# Swapping side chains on a nanobody against a carbohydrate-binding module

The target is a family 52 carbohydrate-binding module protein from Pleosporales: MKLLAILSALPFLAAAEDLVWCGNARYYPSKYTCFDGFLCPKTNGEVYLKCGTACYSTRTYYCDSNQQLQIYKPGPEPILYCGGQPYYPSKYACYDTNFLCPILNGSPTLRCDKACYNPNEYSCVNGKLSKPT

The starting binder is a 118-residue nanobody: QVKLEESGGGLVQAGGSLRLSCAASGRTSSIGAMGWFRQTPGKERELVAAIGRSGRYIHYADSVKGRFTISRDNAKSTVYLQMNSLKPEDTAVYYCAALDRDTQKEYWGPGTQVTVSS

Structure prediction before any mutation:
């Protein structure tokens, strides 16, 4: 952001990202994802998900139906259930107990109403996808 | 520096609607996100809805999704909360809040009472 302002103008101009609320906490959306009052970091473009009271990388862990972090063990991957739908936790994340979104190349997609989206490319606004401008 | 003032609160029957307004005055050019919090006696204040400066960021508490709509008129430095299908559990003091982009300080209004009768 600062590099574009320096290159495009003699006086430096920076686009300021707005601080917003997650519950009673304040955060920059470029740095965290808010899960109903709970903040999980974004690190080098990786979005961390919430499992119980922890944040985790879907590249390393999965969240079981009891909200406990699990490490993949040697052997066949477990089958979990999301609203009665079977899924492999390496391929999907379950939101709101009943909504599956795919994990693409180790990166989770997030729920927006009835759709899944890449949070590095879109935002969810009033239940509708919007591209940043 | 910045003053916030809510209006539109009052008594309404369950299933009814209210529209809250919050006008900002003073040094309003530095205001970023604005939002609505509510508090009942003996409980912590909770975020109800928030909206970013451009209107692209919008957040609702799960308890109000589909019933409440936040909107913003930057020309008037005003944020609105349209509250439909009101329930007795929506009864609270509603506070307007704003975040200053330059100082990162929070500004709060004095609050407006919303009472939903059965």
């Amino acid at each position: 952001m600062k590099l574009l302002a320096i290159l495009s103008a003699l006086p430096f101009l920076a686009a300021a990202e707005d601080l917003v609320w997650c519950g009673n906490a304040r955060y920059y959306p470029s740095k965290y994802t808010c899960f109903d009052g709970f903040l999980c970091p974004k690190t080098n473009g990786e979005v961390y998900l919430k499992c119980g009271t922890a944040c985790y990388s879907t590249r390393t862990y999965y969240c079981d139906s009891n909200q406990q972090l699990q490490i993949y063990k040697p052997g066949p991957e477990p089958i979990l259930y999301c609203g009665g739908q079977p899924y492999y936790p390496s391929k999907y994340a379950c939101y709101d107990t009943n909504f599956l979104c795919p994990i693409l190349n180790g990166s989770p997609t997030l729920r927006c109403d009835k759709a899944c989206y890449n949070p590095n490319e879109y935002s969810c606004v009033n239940g509708k996808l919007s591209k940043p401008t | 520096q910045v003053k916030l003032e809510e209006s539109g609160g009052g008594l309404v029957q369950a299933g009814g609607s209210l529209r809250l307004s919050c006008a900002a005055s003073g040094r309003t050019s530095s205001i970023g996100a604005m939002g609505w919090f509510r508090q009942t006696p003996g409980k912590e204040r909770e975020l109800v809805a928030a909206i970013g400066r451009s209107g692209r960021y919008i957040h609702y508490a799960d308890s109000v999704k589909g019933r409440f709509t936040i909107s913003r008129d930057n020309a008037k430095s005003t944020v609105y909360l349209q509250m439909n299908s009101l329930k007795p559990e929506d009864t609270a003091v509603y506070y307007c809040a704003a975040l200053d982009r330059d100082t990162q300080k929070e500004y709060w209004g004095p609050g407006t009472q919303v009472t939903v009768s059965s």

The site centres on target residues Asp18 to Pro29, with a second patch from Ser123 onward. At the start, binder Phe37, Leu47, Ala50, Ala97, Leu99 and Glu106 surround target Trp21, while the binder's CDR2 loop reaches both patches.

Every structure and binding effect here is computed, not measured. Numbering runs sequentially along each chain, not by an antibody scheme. All swaps are in the binder, and each round is compared with the best so far, the working design.

## Round 1: Gly32→Tyr, Arg53→Lys, Gln104→Arg

Gly32 in CDR1 grazes target Asp18, to which Arg53 in CDR2 makes a backbone hydrogen bond. Gln104 in CDR3 meets target Leu19 and Arg26. With these swaps, would you predict a stronger or weaker binder?

Much weaker. No reliable pose emerges. Tyrosine may crowd a tight spot, but any of the three could be responsible.

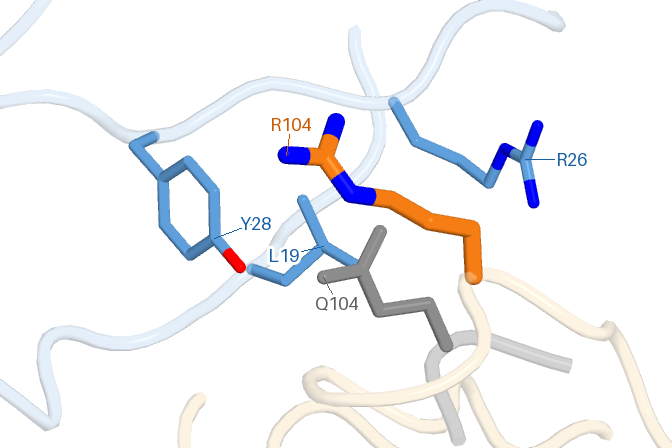
Gln104→Arg near target Leu19, Arg26 and Tyr28, with the old side chain gray, the new orange and target residues blue. Only one of the repeated predictions is pictured each time, with dashes for its possible hydrogen bonds; the description keeps to bonds found in a majority of the models.

## Round 2: Ala33→Gly, Ala97→Gly

Ala33 in CDR1 rests against target Val20, and Ala97 in CDR3 against target Trp21. How, briefly, does removing both methyl groups change predicted binding?

It boosts it greatly, and this becomes the working design. Gly33's backbone hydrogen-bonds to target Asp18 and the backbone of target Leu19, while Gly97 only skims target Trp21. Binder His59 gains target Tyr27 and Cys34, and binder Arg56 gains target Pro132, though target Trp21 loses its packing with Leu47 and hydrogen bond with Glu106. Trimming position 33 plausibly lets the backbones approach, but neither swap is tested alone.

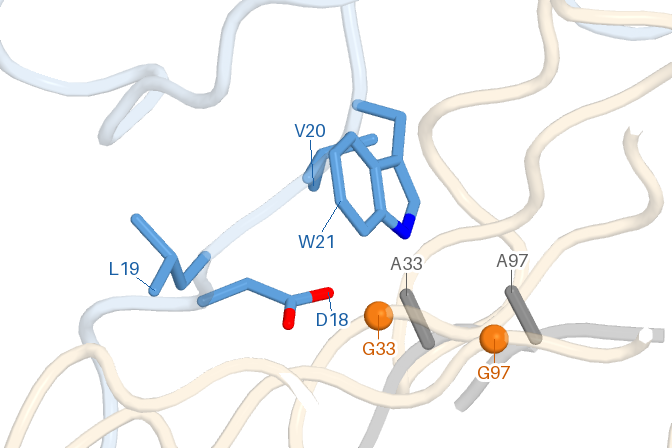
Ala33→Gly and Ala97→Gly beside target Asp18 through Trp21.

## Round 3: Arg56→Tyr, Leu99→Trp

Arg56 in CDR2 contacts target Ser123 and Pro132. Leu99 in CDR3 nestles among target Leu19, Val20, Trp21 and Arg26. Are aromatic replacements harmful or helpful?

Very harmful, the prediction suggests. The complex is too uncertain to read, but tryptophan may not fit leucine's niche.

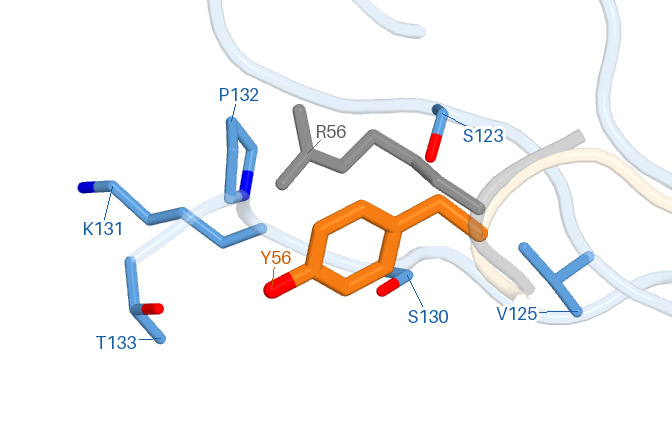
Arg56→Tyr, laid onto the earlier pose, near target Ser123 and Pro132.

## Round 4: Met34→Ile, Leu99→Val

Met34 in CDR1 brushes target Trp21, beside Leu99's niche. What affinity change is expected from these conservative swaps?

A large decrease, with no dependable pose. Valine is shorter and branches nearer the backbone, so leucine's shape may matter as well as its hydrophobicity. Ile34 could also contribute.

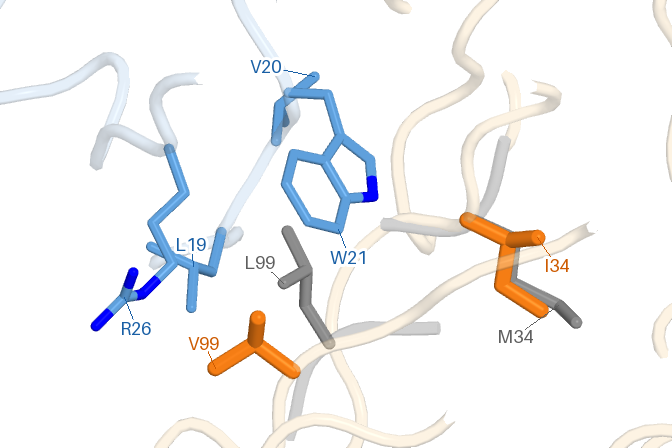
Leu99→Val and Met34→Ile, laid onto the earlier pose, near target Trp21 and Arg26.

## Round 5: Gly33→Ser, Ser54→Asn, Gly97→Ala

Gly33 bonds to target Asp18 and Leu19. Ser54 in CDR2 lightly touches target Asp18, as Gly97 does target Trp21. Do these swaps make a weaker binder?

Yes, far weaker in prediction. Ser33 bonds to target Leu19's backbone, but glycine's backbone bonds disappear, and Asn54 has no lasting contact. Binder Ala97 and Leu47 regain packing against target Trp21, while a salt bridge to target Asp36 and contacts with target Tyr28 vanish. The losses probably outweigh the recovered packing.

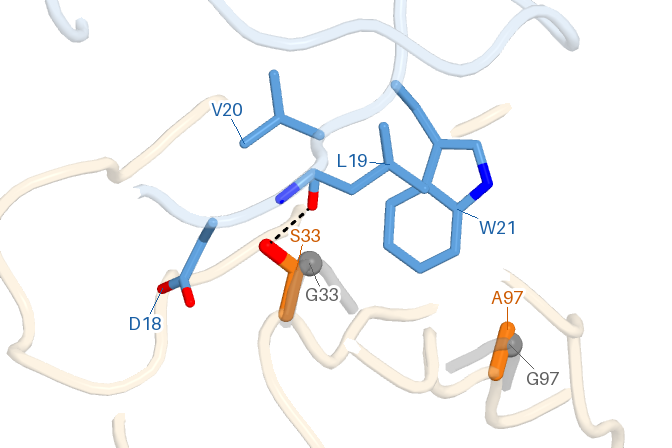
Gly33→Ser and Gly97→Ala beside target Asp18 through Trp21.

## Round 6: Gly33→Trp, Arg56→Leu, Glu106→Met

Gly33 lies against target Leu19's backbone and Arg56 against target Pro132. Glu106 in CDR3 forms a salt bridge with target Arg26. Is this set an upgrade?

No, a steep predicted downgrade, without a credible pose. Tryptophan probably obstructs the backbone approach, and neutral methionine cannot keep the salt bridge.

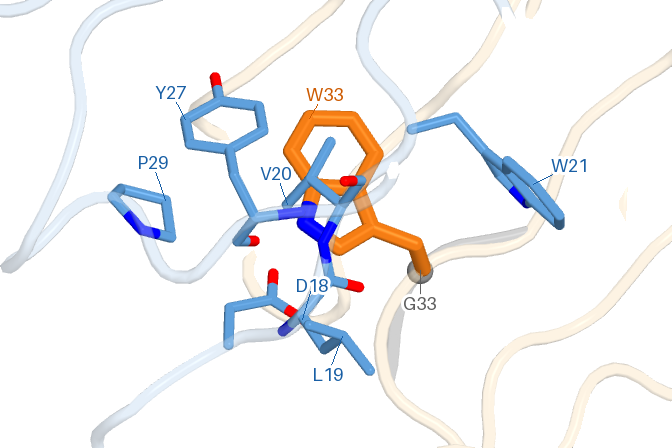
Gly33→Trp, laid onto the earlier pose, near target Asp18, Leu19 and Val20.

## Round 7: Gly52→Pro, Tyr57→Phe

In CDR2, Gly52 grazes target Asp18 and Val20, and Tyr57 leans on target Val20 and Pro29. Would you expect stronger or weaker binding after these swaps?

Much weaker, as modelled. Pro52 presses against target Asp18 and Val20, but Phe57 keeps only target Pro29, and binder Gln104 loses its packing with target Tyr28. Proline's rigidity or the missing tyrosine hydroxyl may shift the loop.

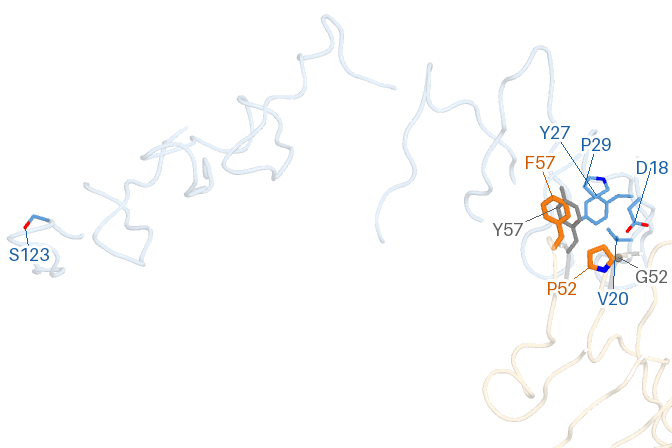
Tyr57→Phe and Gly52→Pro near target Asp18, Val20 and Pro29.

## Round 8: Gly35→Asp, Gly97→Ser, Gln104→Asn

Gly35 in CDR1 and Gly97 both skim target Trp21, while Gln104 contacts target Leu19, Arg26 and Tyr28. What do these swaps do to binding?

They erode predicted binding severely, leaving the pose unresolved. Polar groups, especially a charged aspartate, may be costly to bury beside the target's tryptophan.

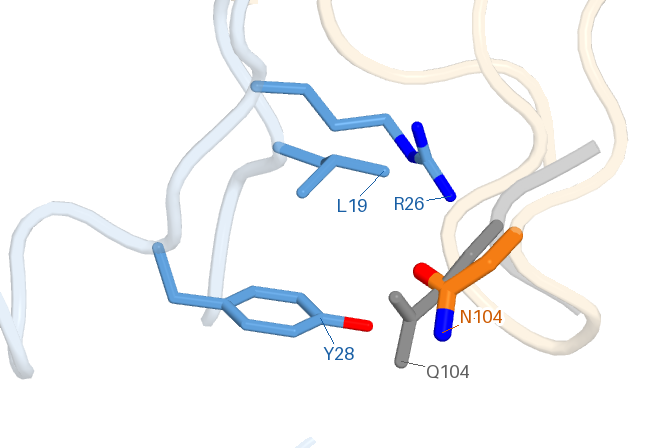
Gln104→Asn, laid onto the earlier pose, near target Leu19, Arg26 and Tyr28.

## Round 9: Ile51→Thr, Gly55→Leu, Arg56→Tyr

In CDR2, Ile51 brushes target Val20 and Gly55 brushes target Val125. Arg56 has a backbone hydrogen bond to target Ser123 and rests on target Pro132. Are these swaps harmful or helpful?

Harmful, by prediction, though less drastically. Tyr56 spreads over target Ser123 and Ser130 through Pro132, bonding to target Lys131's backbone. Thr51 has no stable contact and Leu55 adds little. Lost hydrogen bonds to target Asp18 and Asn126, and lost packing with target Tyr28, may outweigh the local gain.

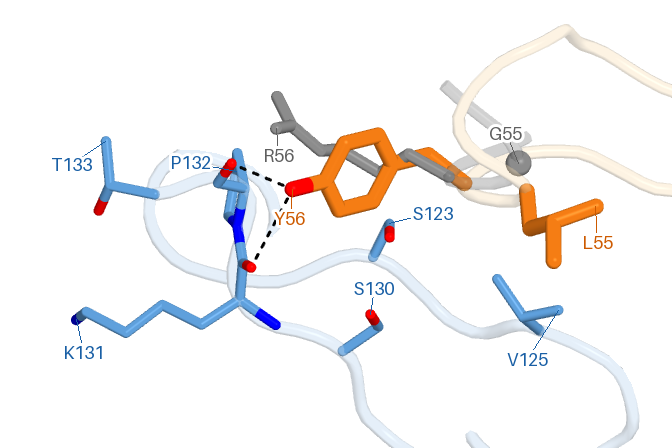
Arg56→Tyr and Gly55→Leu near target Ser123, Val125, Lys131 and Pro132.

## Round 10: Tyr57→Trp, Glu106→Leu

Tyr57 touches target Val20 and Pro29, and Glu106 lies against target Trp21 and Arg26. What is the expected affinity change?

A sharp decrease, with no trustworthy placement. Leucine cannot pair with the target arginine's charge, and the larger ring at 57 may fit poorly.

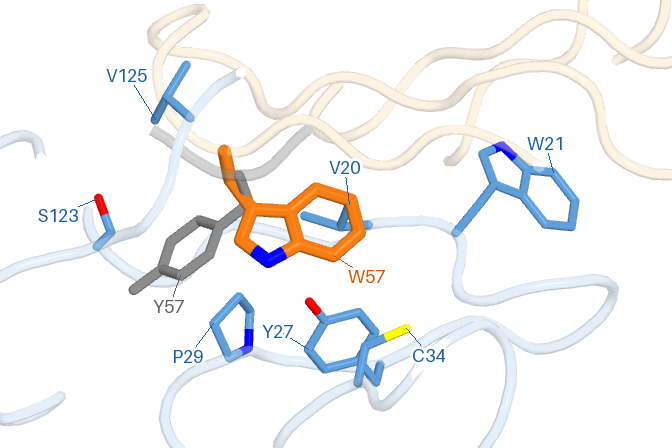
Tyr57→Trp, laid onto the earlier pose, near target Val20, Tyr27 and Pro29.

## Round 11: Tyr57→Asp, Gly97→Pro, Glu106→Tyr

Tyr57 covers target Val20 and Pro29, Gly97 borders target Trp21, and Glu106 pairs with target Arg26. Does replacing them weaken the binder?

Yes, predicted binding is far weaker. No clear pose forms. Losing both an aromatic ring and a salt bridge could explain it, as could proline distorting the backbone.

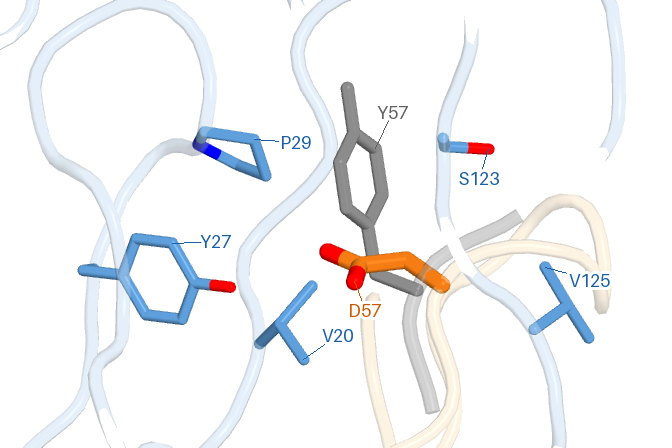
Tyr57→Asp, laid onto the earlier pose, near target Val20 and Pro29.

## Round 12: Gly32→Phe, Gly35→Arg

Gly32 makes faint contact with target Asp18 and Leu19, and Gly35 with target Trp21. Are larger side chains an upgrade?

No, a major computed downgrade, with the binder's position uncertain. Light contact need not mean spare room: these glycines may sit where bulk cannot fit.

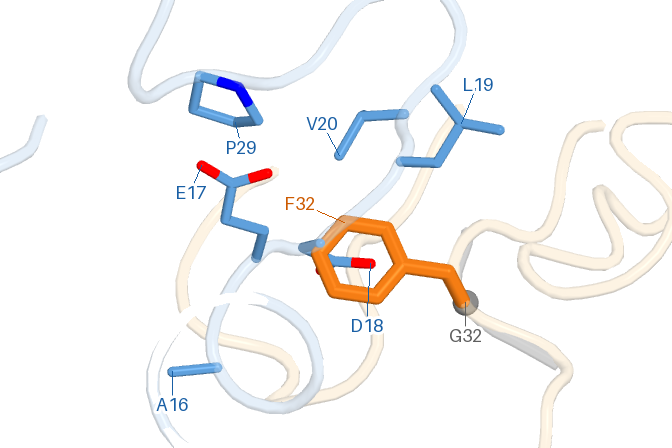
Gly32→Phe, laid onto the earlier pose, near target Glu17, Asp18 and Leu19.

## Round 13: Gly52→Ser, Arg56→Leu, Gly97→Ala

Gly52 grazes target Asp18 and Val20, Arg56 meets target Ser123 and Pro132, and Gly97 skims target Trp21. Would you call the swapped version stronger or weaker?

Stronger, as predicted, and it becomes the working design. Ser52 fits against both its target neighbours and hydrogen-bonds to target Asp18, as binder Ser54 now does. Leu56 keeps arginine's contacts, and Ala97 restores packing with target Trp21. Binder Gly33 loses its bond to target Asp18, Tyr57 its packing with target Val20, and Arg101 its bond to target Tyr28. Small hydroxyls suit the aspartate's carboxylate and may explain the gain, though no swap is isolated.

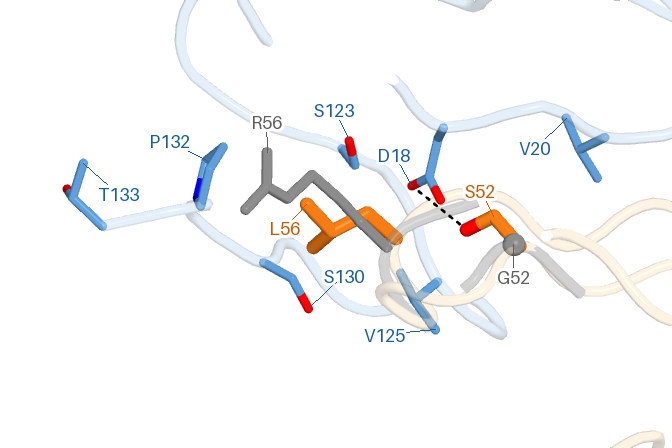
Arg56→Leu and Gly52→Ser near target Asp18, Val20, Ser123 and Pro132.

## Round 14: Leu99→Ser, Gln104→Gly, Glu106→Leu

All three CDR3 residues contact target Arg26, and between them they cover target Leu19 through Trp21 and Tyr28. How does swapping them change binding?

It greatly erodes predicted binding, and no convincing pose remains. Removing hydrophobic packing and a salt bridge together is the likely cause.

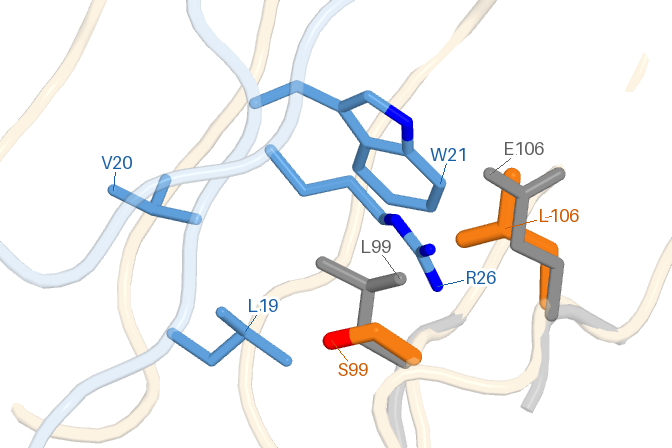
Leu99→Ser and Glu106→Leu, laid onto the earlier pose, near target Trp21 and Arg26.

## Round 15: Gly33→Tyr, Ile51→Thr

Gly33 bonds backbone to backbone with target Leu19, and Ile51 just reaches target Val20. Is this pair of swaps harmful or helpful?

Very harmful, the modelling suggests, with no settled pose. Tyrosine probably blocks the backbone approach, although Thr51 also appears in round 9's decline.

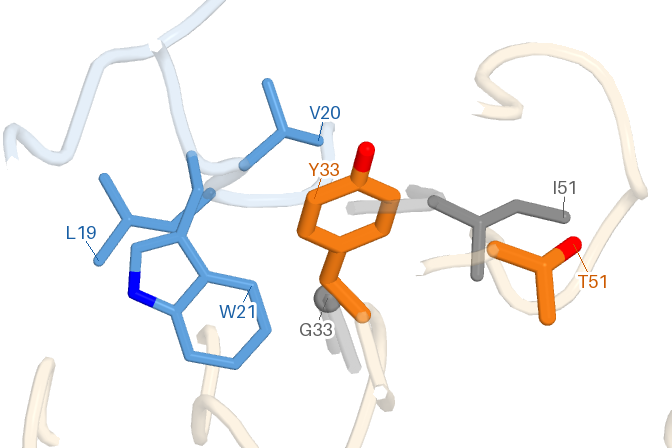
Gly33→Tyr and Ile51→Thr near target Leu19, Val20 and Trp21.

## The resulting design

The best design overall comes from round 13: QVKLEESGGGLVQAGGSLRLSCAASGRTSSIGGMGWFRQTPGKERELVAAISRSGLYIHYADSVKGRFTISRDNAKSTVYLQMNSLKPEDTAVYYCAALDRDTQKEYWGPGTQVTVSS

It carries Ala33→Gly, Gly52→Ser and Arg56→Leu, with position 97 back at alanine. It is predicted to bind far better than the start, through a confidently modelled interface.

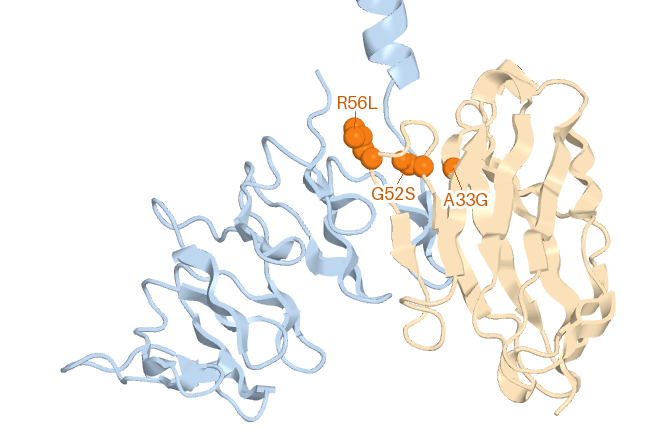
The final complex, target pale blue and binder pale orange, with side chains that differ from the start as orange spheres.

## What this target wants

The predictions favor glycine at binder position 33, against target Leu19's backbone, and small hydrogen-bond donors at 52 and 54 for target Asp18. Around target Trp21 they favor a hydrophobic lining of binder Phe37, Leu47, Ala50 and Leu99, with alanine or glycine at 97.

The favored design keeps salt bridges from binder Glu106 to target Arg26 and from binder Lys65 to target Asp36. Binder Tyr57, His59 and Gln104 meet target Pro29, Tyr27 and Tyr28, respectively. Position 56 appears to need no charge, since leucine keeps its contacts.

The predictions disfavor bulk at binder positions 32 and 33, charge at 35, proline at 52 or 97, and the replacements tried for Tyr57, Leu99, Gln104 and Glu106. Because every swap comes in a group, these cautions are inferences about single positions.